# Reading a minibinder's interface with an EspG protein

The surface our binder covered was a stretch of β-strands and their surrounding loops, on an ESAT-6 secretion system EspG family protein from Catellatospora. The binder was a helical miniprotein of 68 residues. Every structure and binding outcome here was a prediction, with no measurement behind it.

The target: MAQCTAVGNSTVYRIYTSDDLGTVYAKTRRLLDLRSPTCCRSYVSAYIELDTHRDLARYLPLDRAHISADVPAELFDQVAAVLDPHLPATRRMARGRDGSAYLMAGLSNDVIAALSELPQLEATVFTREHELHEDPADLVVAAVGTDPASLSWRVCWHGRHNGAGFELGLNGVEMWHRDPVPGHSLYVHVGPDEEELAQGLARAVRGGILGEAASGW

The starting binder: SELDEELKYLVKHGFGDVLDFIDDLDEDEFEEAIKFLNKLEDEYIDDEEISANVRLIRYHVRKKYNKR

Predicted complex (target, then binder):
Amino acid sequence: MAQCTAVGNSTVYRIYTSDDLGTVYAKTRRLLDLRSPTCCRSYVSAYIELDTHRDLARYLPLDRAHISADVPAELFDQVAAVLDPHLPATRRMARGRDGSAYLMAGLSNDVIAALSELPQLEATVFTREHELHEDPADLVVAAVGTDPASLSWRVCWHGRHNGAGFELGLNGVEMWHRDPVPGHSLYVHVGPDEEELAQGLARAVRGGILGEAASGW
Amino acid sequence: SELDEELKYLVKHGFGDVLDFIDDLDEDEFEEAIKFLNKLEDEYIDDEEISANVRLIRYHVRKKYNKR
């Protein structure tokens, strides 16, 4: 198998936005079909933003997912006390100058139970990079409800191998240094000077270039 | 560069300092940080722990940039 080299950032374009998740997801799946069949490195990952850690259980079916949470300073000792037994020795909580912290843990029933008595914390669920045949997208789309979330596919477009792919942004998630827009948005990543490719991908899913290009991956 | 070396340290060894690092990024450093984190993601794609750190740091850098 040929070694792919991906260097530098992509250029990202928003190509479709709608409140109708079914329509946007169908267009997302069509983009996947347009990938180069000879791409030697392809994967998919997801991030989900939760207003409350109490919703973490919805994502337990995701394989080897992690959580992170912003922990306010006044809760640090309480959260550390309940989570330290469930964290790897090298992945304790990180604490900033103001006393707040990030935590990072594997998503599990034990972690959810440990958090159950705490005040409400915002949390993020994030997956590993999955090979395309293990794509978690159906699980995420089924579980997400109104949570802001993103699914990112790293794939190659025909004739290009560097930094390419596409993303589905769900429920107004903030992406790519843009003001959030309501609903669900589809983004394509192309190489530098490849706006024509982005336009072609947009036309292929009956979309168009929406707004300015941004620096992507 | 000095930014790149600090990022490489953070993703490999220094995760505890990540909040202060993110707080200290200048506006003109966000794009460079993202570019280098993408390079690190490709370099360490087979190391699950480092890859998770890279993705988490990049995610929060982008969120801070978007909130300014």

At the outset, binder helix 1 rested against target Y102, helix 2 reached target R41, and helix 3 lay across the strands. A script chose mutations, always applying them to the running best.

## Round 1: D23L and K67R

D23L with K67R yielded a binder predicted to grip the target more firmly than the starting design. Neither position had made steady contact. Now L23 in helix 1 grazed target R97, and R67 in the tail brushed target W176 and H177. Elsewhere, binder F15 settled against target M104 and binder E49 gained a backbone hydrogen bond to target R91, while binder H60 lost its hydrogen bond to target Y102. Neither mutation could be credited alone, and both were carried forward.

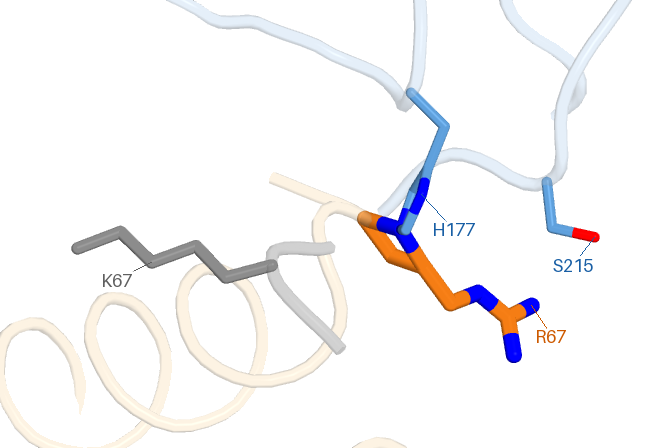
K67R near target H177 and S215, the old binder overlaid on the new pose, with the old side chain gray, the new orange and target residues blue. Only one of the repeated predictions is pictured each time, with dashes for its possible hydrogen bonds; a bond that most other predictions lack is treated as absent in the text.

## Round 2: D20E and I45D

With D20E and I45D, the binder appeared in the prediction to bind far less tightly. No reliable pose emerged. In helix 1, D20 had nestled against target G96 and R97, with a salt bridge to the arginine and a hydrogen bond to its backbone. Loop residue I45 had leaned on target R41. Glutamate kept the charge but perhaps overreached, though losing the isoleucine could also have been responsible.

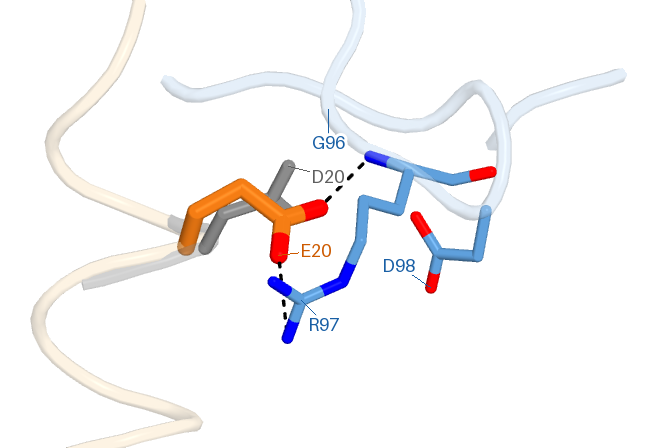
D20E beside target G96, R97 and D98.

## Round 3: F15W, L19I and D20K

The F15W, L19I and D20K variant was compared with the running best, and its predicted binding was judged worse. The pose shifted. W15 extended from target M104 to H66 and F126, while I19 left target A101 for R92, A94 and M104, keeping Y102. K20 lost the bonds to target R97, and the wider hydrophobic contact apparently could not compensate.

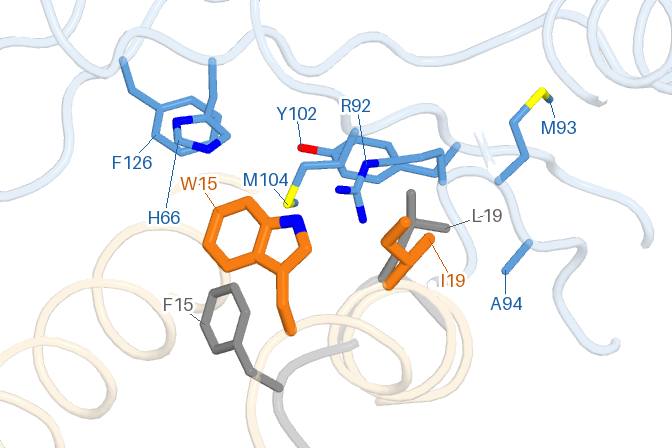
L19I and F15W among target H66, R92, Y102, M104 and F126, the old binder overlaid on the new pose.

## Round 4: E49D, L56F and Y65F

E49D, L56F and Y65F, all in helix 3, together seemed to help predicted binding greatly. D49 kept the salt bridge and backbone hydrogen bond to target R91, which binder F15 now also touched. F56 retained the leucine's contacts with target S68 and M104 but traded F126 for Y102. F65 skimmed target H177, where the tyrosine had had no steady partner. An aromatic ring plausibly suited the hydrophobic patch at Y102 and M104, although no variant isolated it. All three mutations joined the running best.

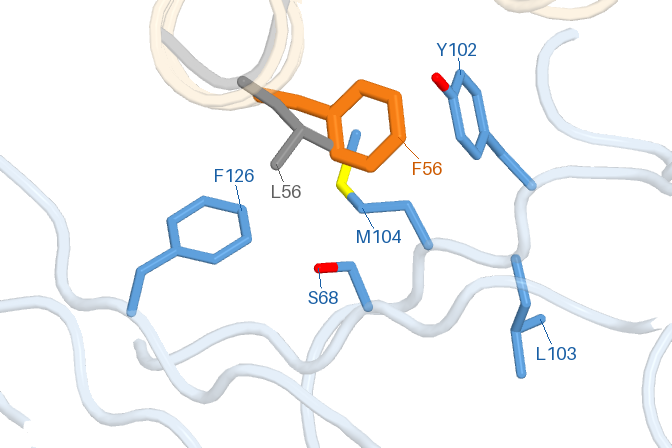
L56F against target S68, Y102, M104 and F126.

## Round 5: G16E, L19P and R62K

G16E, L19P and R62K marked a steep predicted regression from the running best. E16 lost the glycine's faint touch on target A94, and P19 exchanged target A101 for M104 while keeping Y102. K62, like the arginine, only skirted target W176 and W217. Proline lacks the amide hydrogen a helix needs, so it may have distorted helix 1.

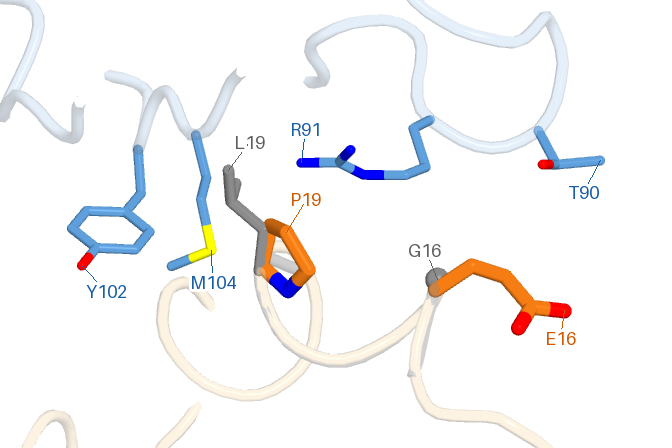
L19P and G16E near target T90, R91, Y102 and M104, the old binder overlaid on the new pose.

## Round 6: K12L and A52N

Following K12L and A52N, the modelled complex showed badly impaired binding. Position 12 made no steady contact either way. In helix 3, N52 added a hydrogen bond to target H66, where the alanine had simply rested. However, binder V18 lost target Y102, and binder D49 lost its backbone bond to target R91. The larger side chain may have unsettled its neighbours.

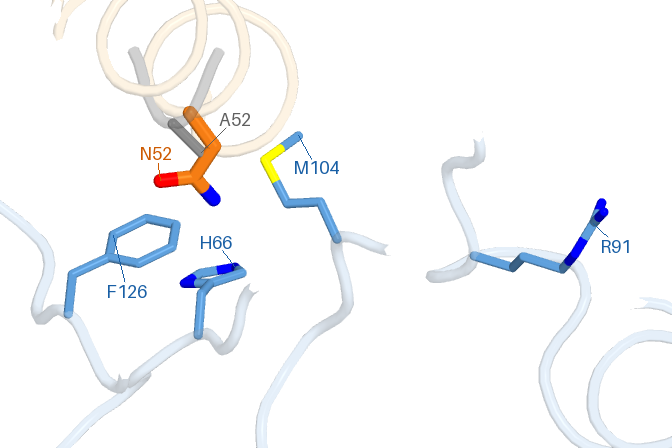
A52N among target H66, R91, M104 and F126.

## Round 7: G16E, V18L and Y59R

G16E, V18L and Y59R yielded a binder predicted to hold far less firmly. It could not be placed with confidence. V18 had touched target Y102, while Y59 in helix 3 had lain against target Y47 and hydrogen-bonded to T124. A flexible, charged arginine probably replaced that ring poorly, but either helix 1 mutation could have contributed.

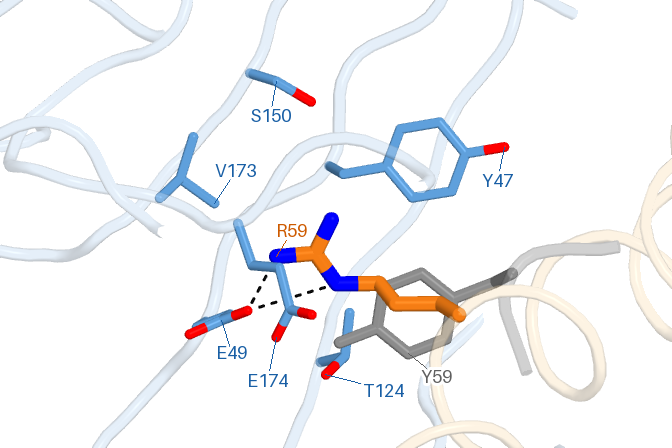
Y59R near target Y47, E49 and T124.

## Round 8: H60K and R62K

With H60K and R62K, the binder appeared much weaker in the prediction. In helix 3, K60 kept the histidine's contact with target Y102 and added a salt bridge to D70, while K62 pressed closer to target W176. These apparent gains left the outcome unexplained.

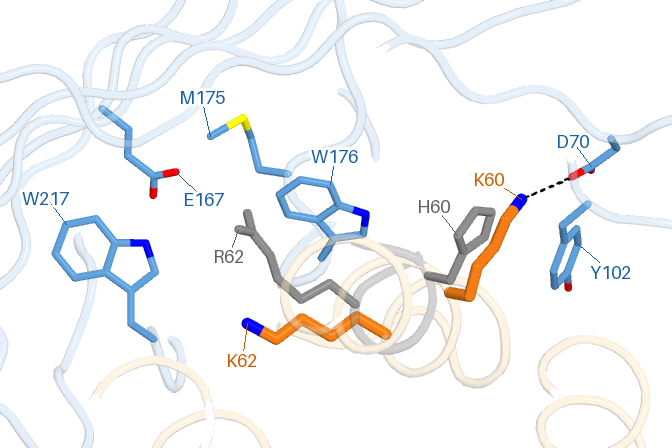
H60K and R62K near target D70, Y102, W176 and W217.

## Round 9: E41Y and N66Y

The E41Y and N66Y variant was judged far worse in predicted binding. It had no dependable pose. E41 in helix 2 had sat against the like-charged target E129, and N66 had glanced off target E174, H177 and R178. Any relief from repulsion may have been outweighed by the tyrosines' bulk.

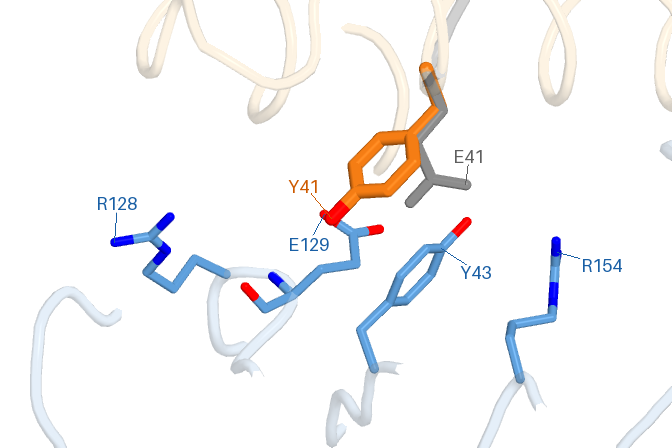
E41Y near target Y43, R128, E129 and R154, the variant overlaid on the earlier pose.

## Round 10: L19P, A52N and R55S

L19P, A52N and R55S seemed to hurt predicted binding severely. P19 lost target A101, and N52 again hydrogen-bonded to target H66. R55 had tied helix 3 to target Y47, F126, T127, R128 and E129 through hydrogen bonds, close packing and a salt bridge. The short serine merely brushed F126. That loss was probably costly, though both accompanying mutations had appeared in weaker designs before.

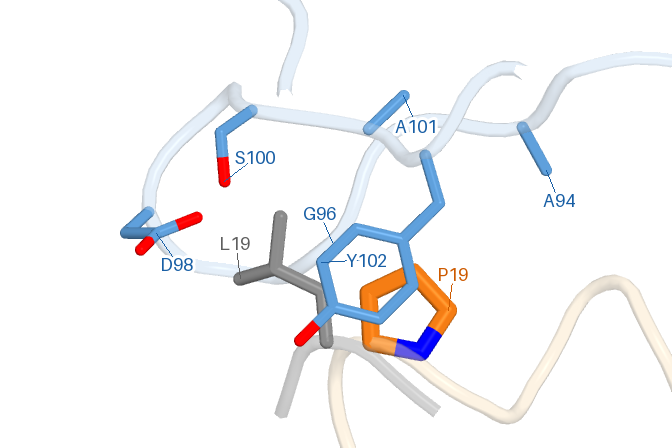
L19P near target A94, G96, A101 and Y102.

## Round 11: K39F and D42Y

K39F and D42Y amounted to essentially no predicted change. In helix 2, F39 lost a marginal contact with target V7, and Y42 swapped a salt bridge with target R41 for contact with T5. Binder E41 gained a salt bridge to target R154, perhaps offsetting the loss. The running best stayed as it was.

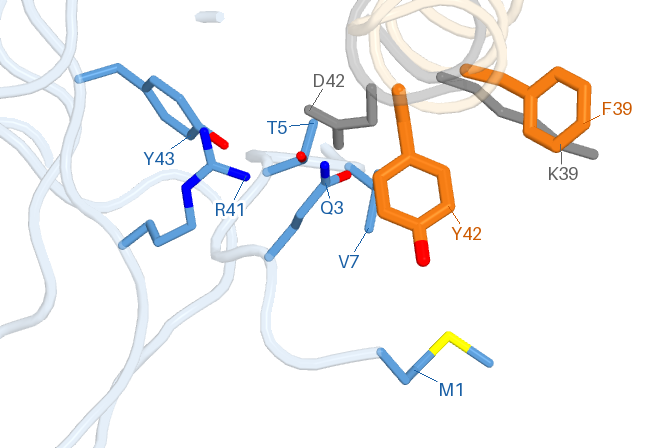
D42Y and K39F near target T5, V7, R41 and Y43.

## Round 12: I34N, F56W and R67K

Following I34N, F56W and R67K, modelled binding fell sharply. Positions 34 and 67 remained on the fringe of the interface. W56 kept target Y102 and M104, reached F126 and hydrogen-bonded to S68, so the contacts offered no clear explanation. Tryptophan may have been too large, or asparagine may have destabilized helix 2.

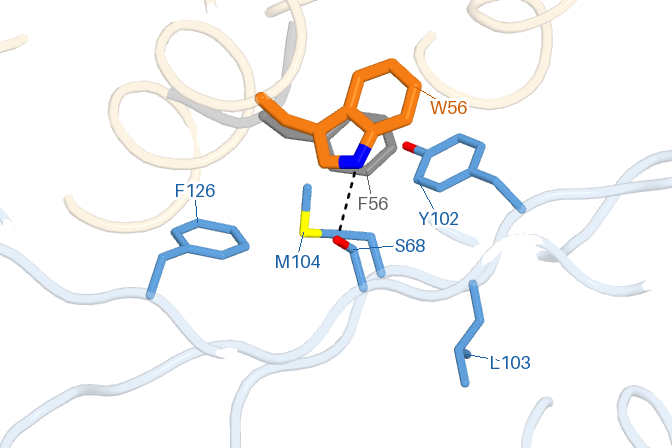
F56W against target S68, Y102, M104 and F126.

## Round 13: D20H and R67H

D20H with R67H yielded a binder with a far weaker predicted grip. Its placement was uncertain. R67 had only grazed target H177, so suspicion fell on position 20, where histidine could not offer target R97 a negative charge.

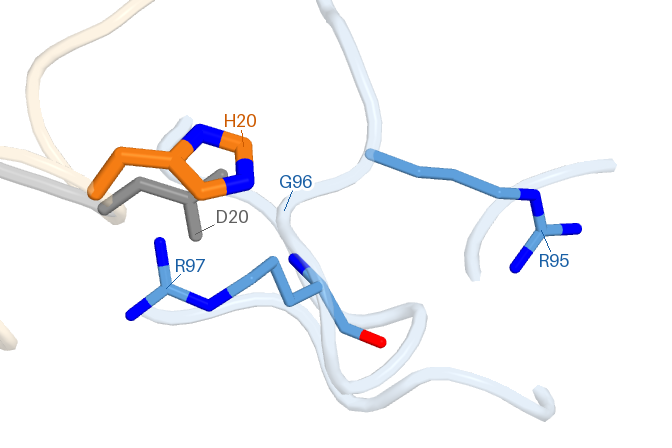
D20H beside target R95, G96 and R97, the variant overlaid on the earlier pose.

## Round 14: E41S, R55H and R62E

With E41S, R55H and R62E, the binder appeared in the model to bind much less tightly. The pose moved, none of the new residues held a steady contact, and binder E48 lost its salt bridge to target R64. Like serine, histidine probably lacked the reach and charge that had linked R55 to target T127 and E129.

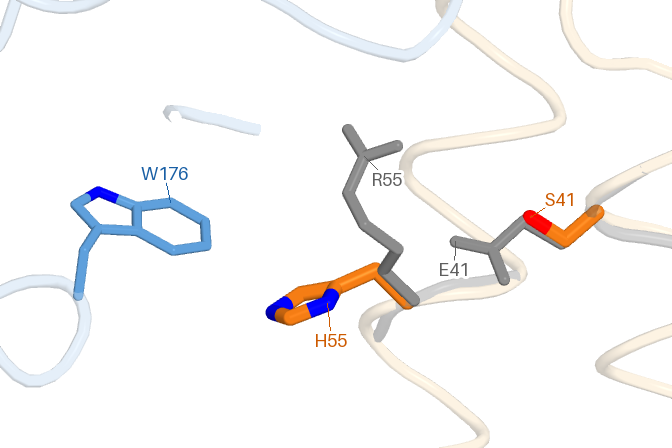
R55H and E41S with target W176, the old binder overlaid on the new pose.

## Round 15: G16I and E31T

The G16I and E31T variant was judged far worse in computed binding. T31 in helix 2 still just reached target N9, and I16 brushed target M93, A94 and R95. Binder F15 and N53 lost their contacts with target R91, and binder V18 parted from target Y102. Added bulk at position 16 may have displaced helix 1.

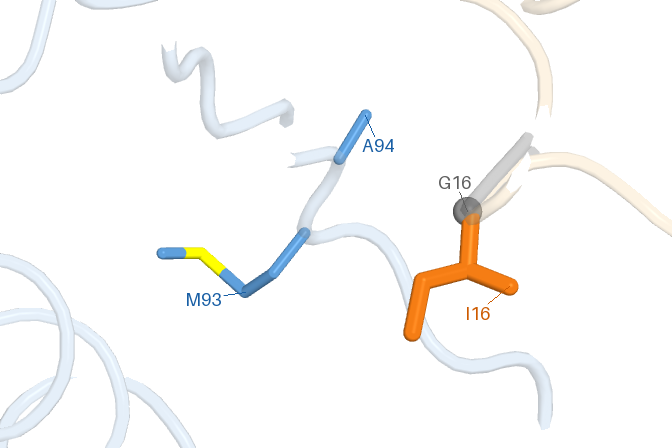
G16I beside target M93 and A94.

## Round 16: L19Q, A52N and R58K

L19Q, A52N and R58K seemed to hurt predicted binding. The polar Q19 kept target Y102 but traded A101 for G96, and N52 touched target H66 only lightly. K58 escaped the like charge of target R154, and binder D46 gained a salt bridge to target R41. Those changes might have softened the loss.

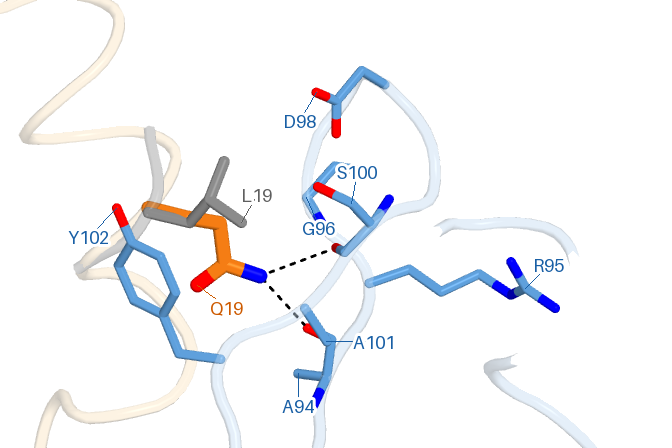
L19Q near target G96, A101 and Y102.

## Round 17: D20A and K35M

D20A and K35M marked a large predicted regression. No trustworthy pose was found. K35 in helix 2 had rested on target G8, and alanine at position 20 removed the carboxylate that had held target R97. This fitted a need for aspartate there, though position 20 was never changed alone.

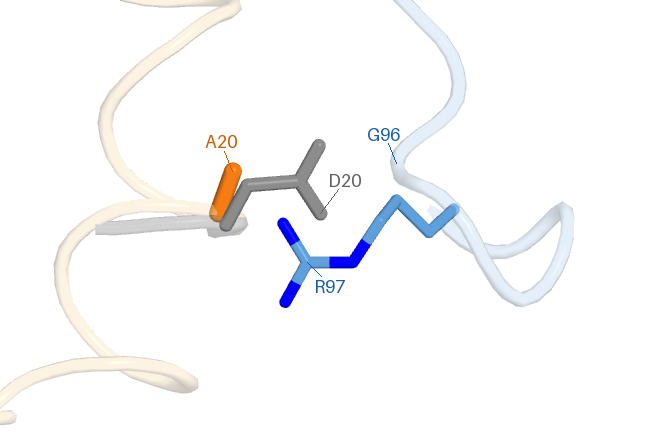
D20A beside target G96 and R97, the variant overlaid on the earlier pose.

## Round 18: V18W and F65T

Following V18W and F65T, the complex showed greatly impaired predicted binding. W18 still met target Y102 and T65 lost a slight contact with target H177, but the whole pose shifted. The tryptophan may have crowded the interface, or threonine may have weakened helix 3.

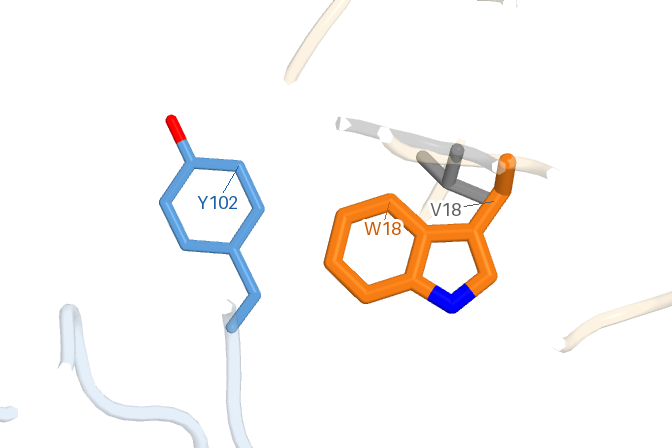
V18W against target Y102.

## What this target wants

The best design came from round 4. It carried D23L, E49D, L56F, Y65F and K67R, and was predicted to bind far better than the start, with a confidently modelled interface.

Its sequence: SELDEELKYLVKHGFGDVLDFILDLDEDEFEEAIKFLNKLEDEYIDDEDISANVRFIRYHVRKKFNRR

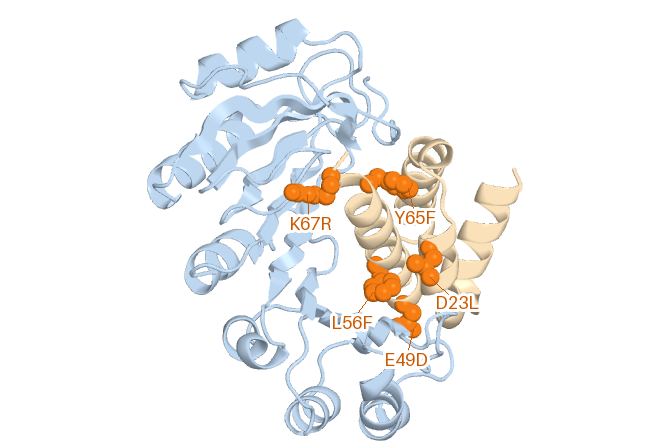
The whole final complex, target pale blue and binder pale orange, with side chains that differ from the start as orange spheres.

Because mutations came in groups, each positional preference remained an inference. The predictions favored hydrophobic cover for target Y102 and M104, supplied by binder F15, V18, L19 and F56, with H60 alongside. They favored small residues at binder positions 16 and 52, and a tyrosine at 59 against target Y47 and T124.

Around that centre, they favored well-placed charges: binder D20 at target R97, acidic binder residues 48 and 49 at target R64 and R91, and the long binder R55 reaching target T127 and E129. Binder positions 39 and 42 looked more tolerant.

The predictions disfavored replacing D20 or R55, putting proline in helix 1, and introducing tryptophan around the hydrophobic patch. An extra hydrogen bond or salt bridge was no guarantee of better predicted binding.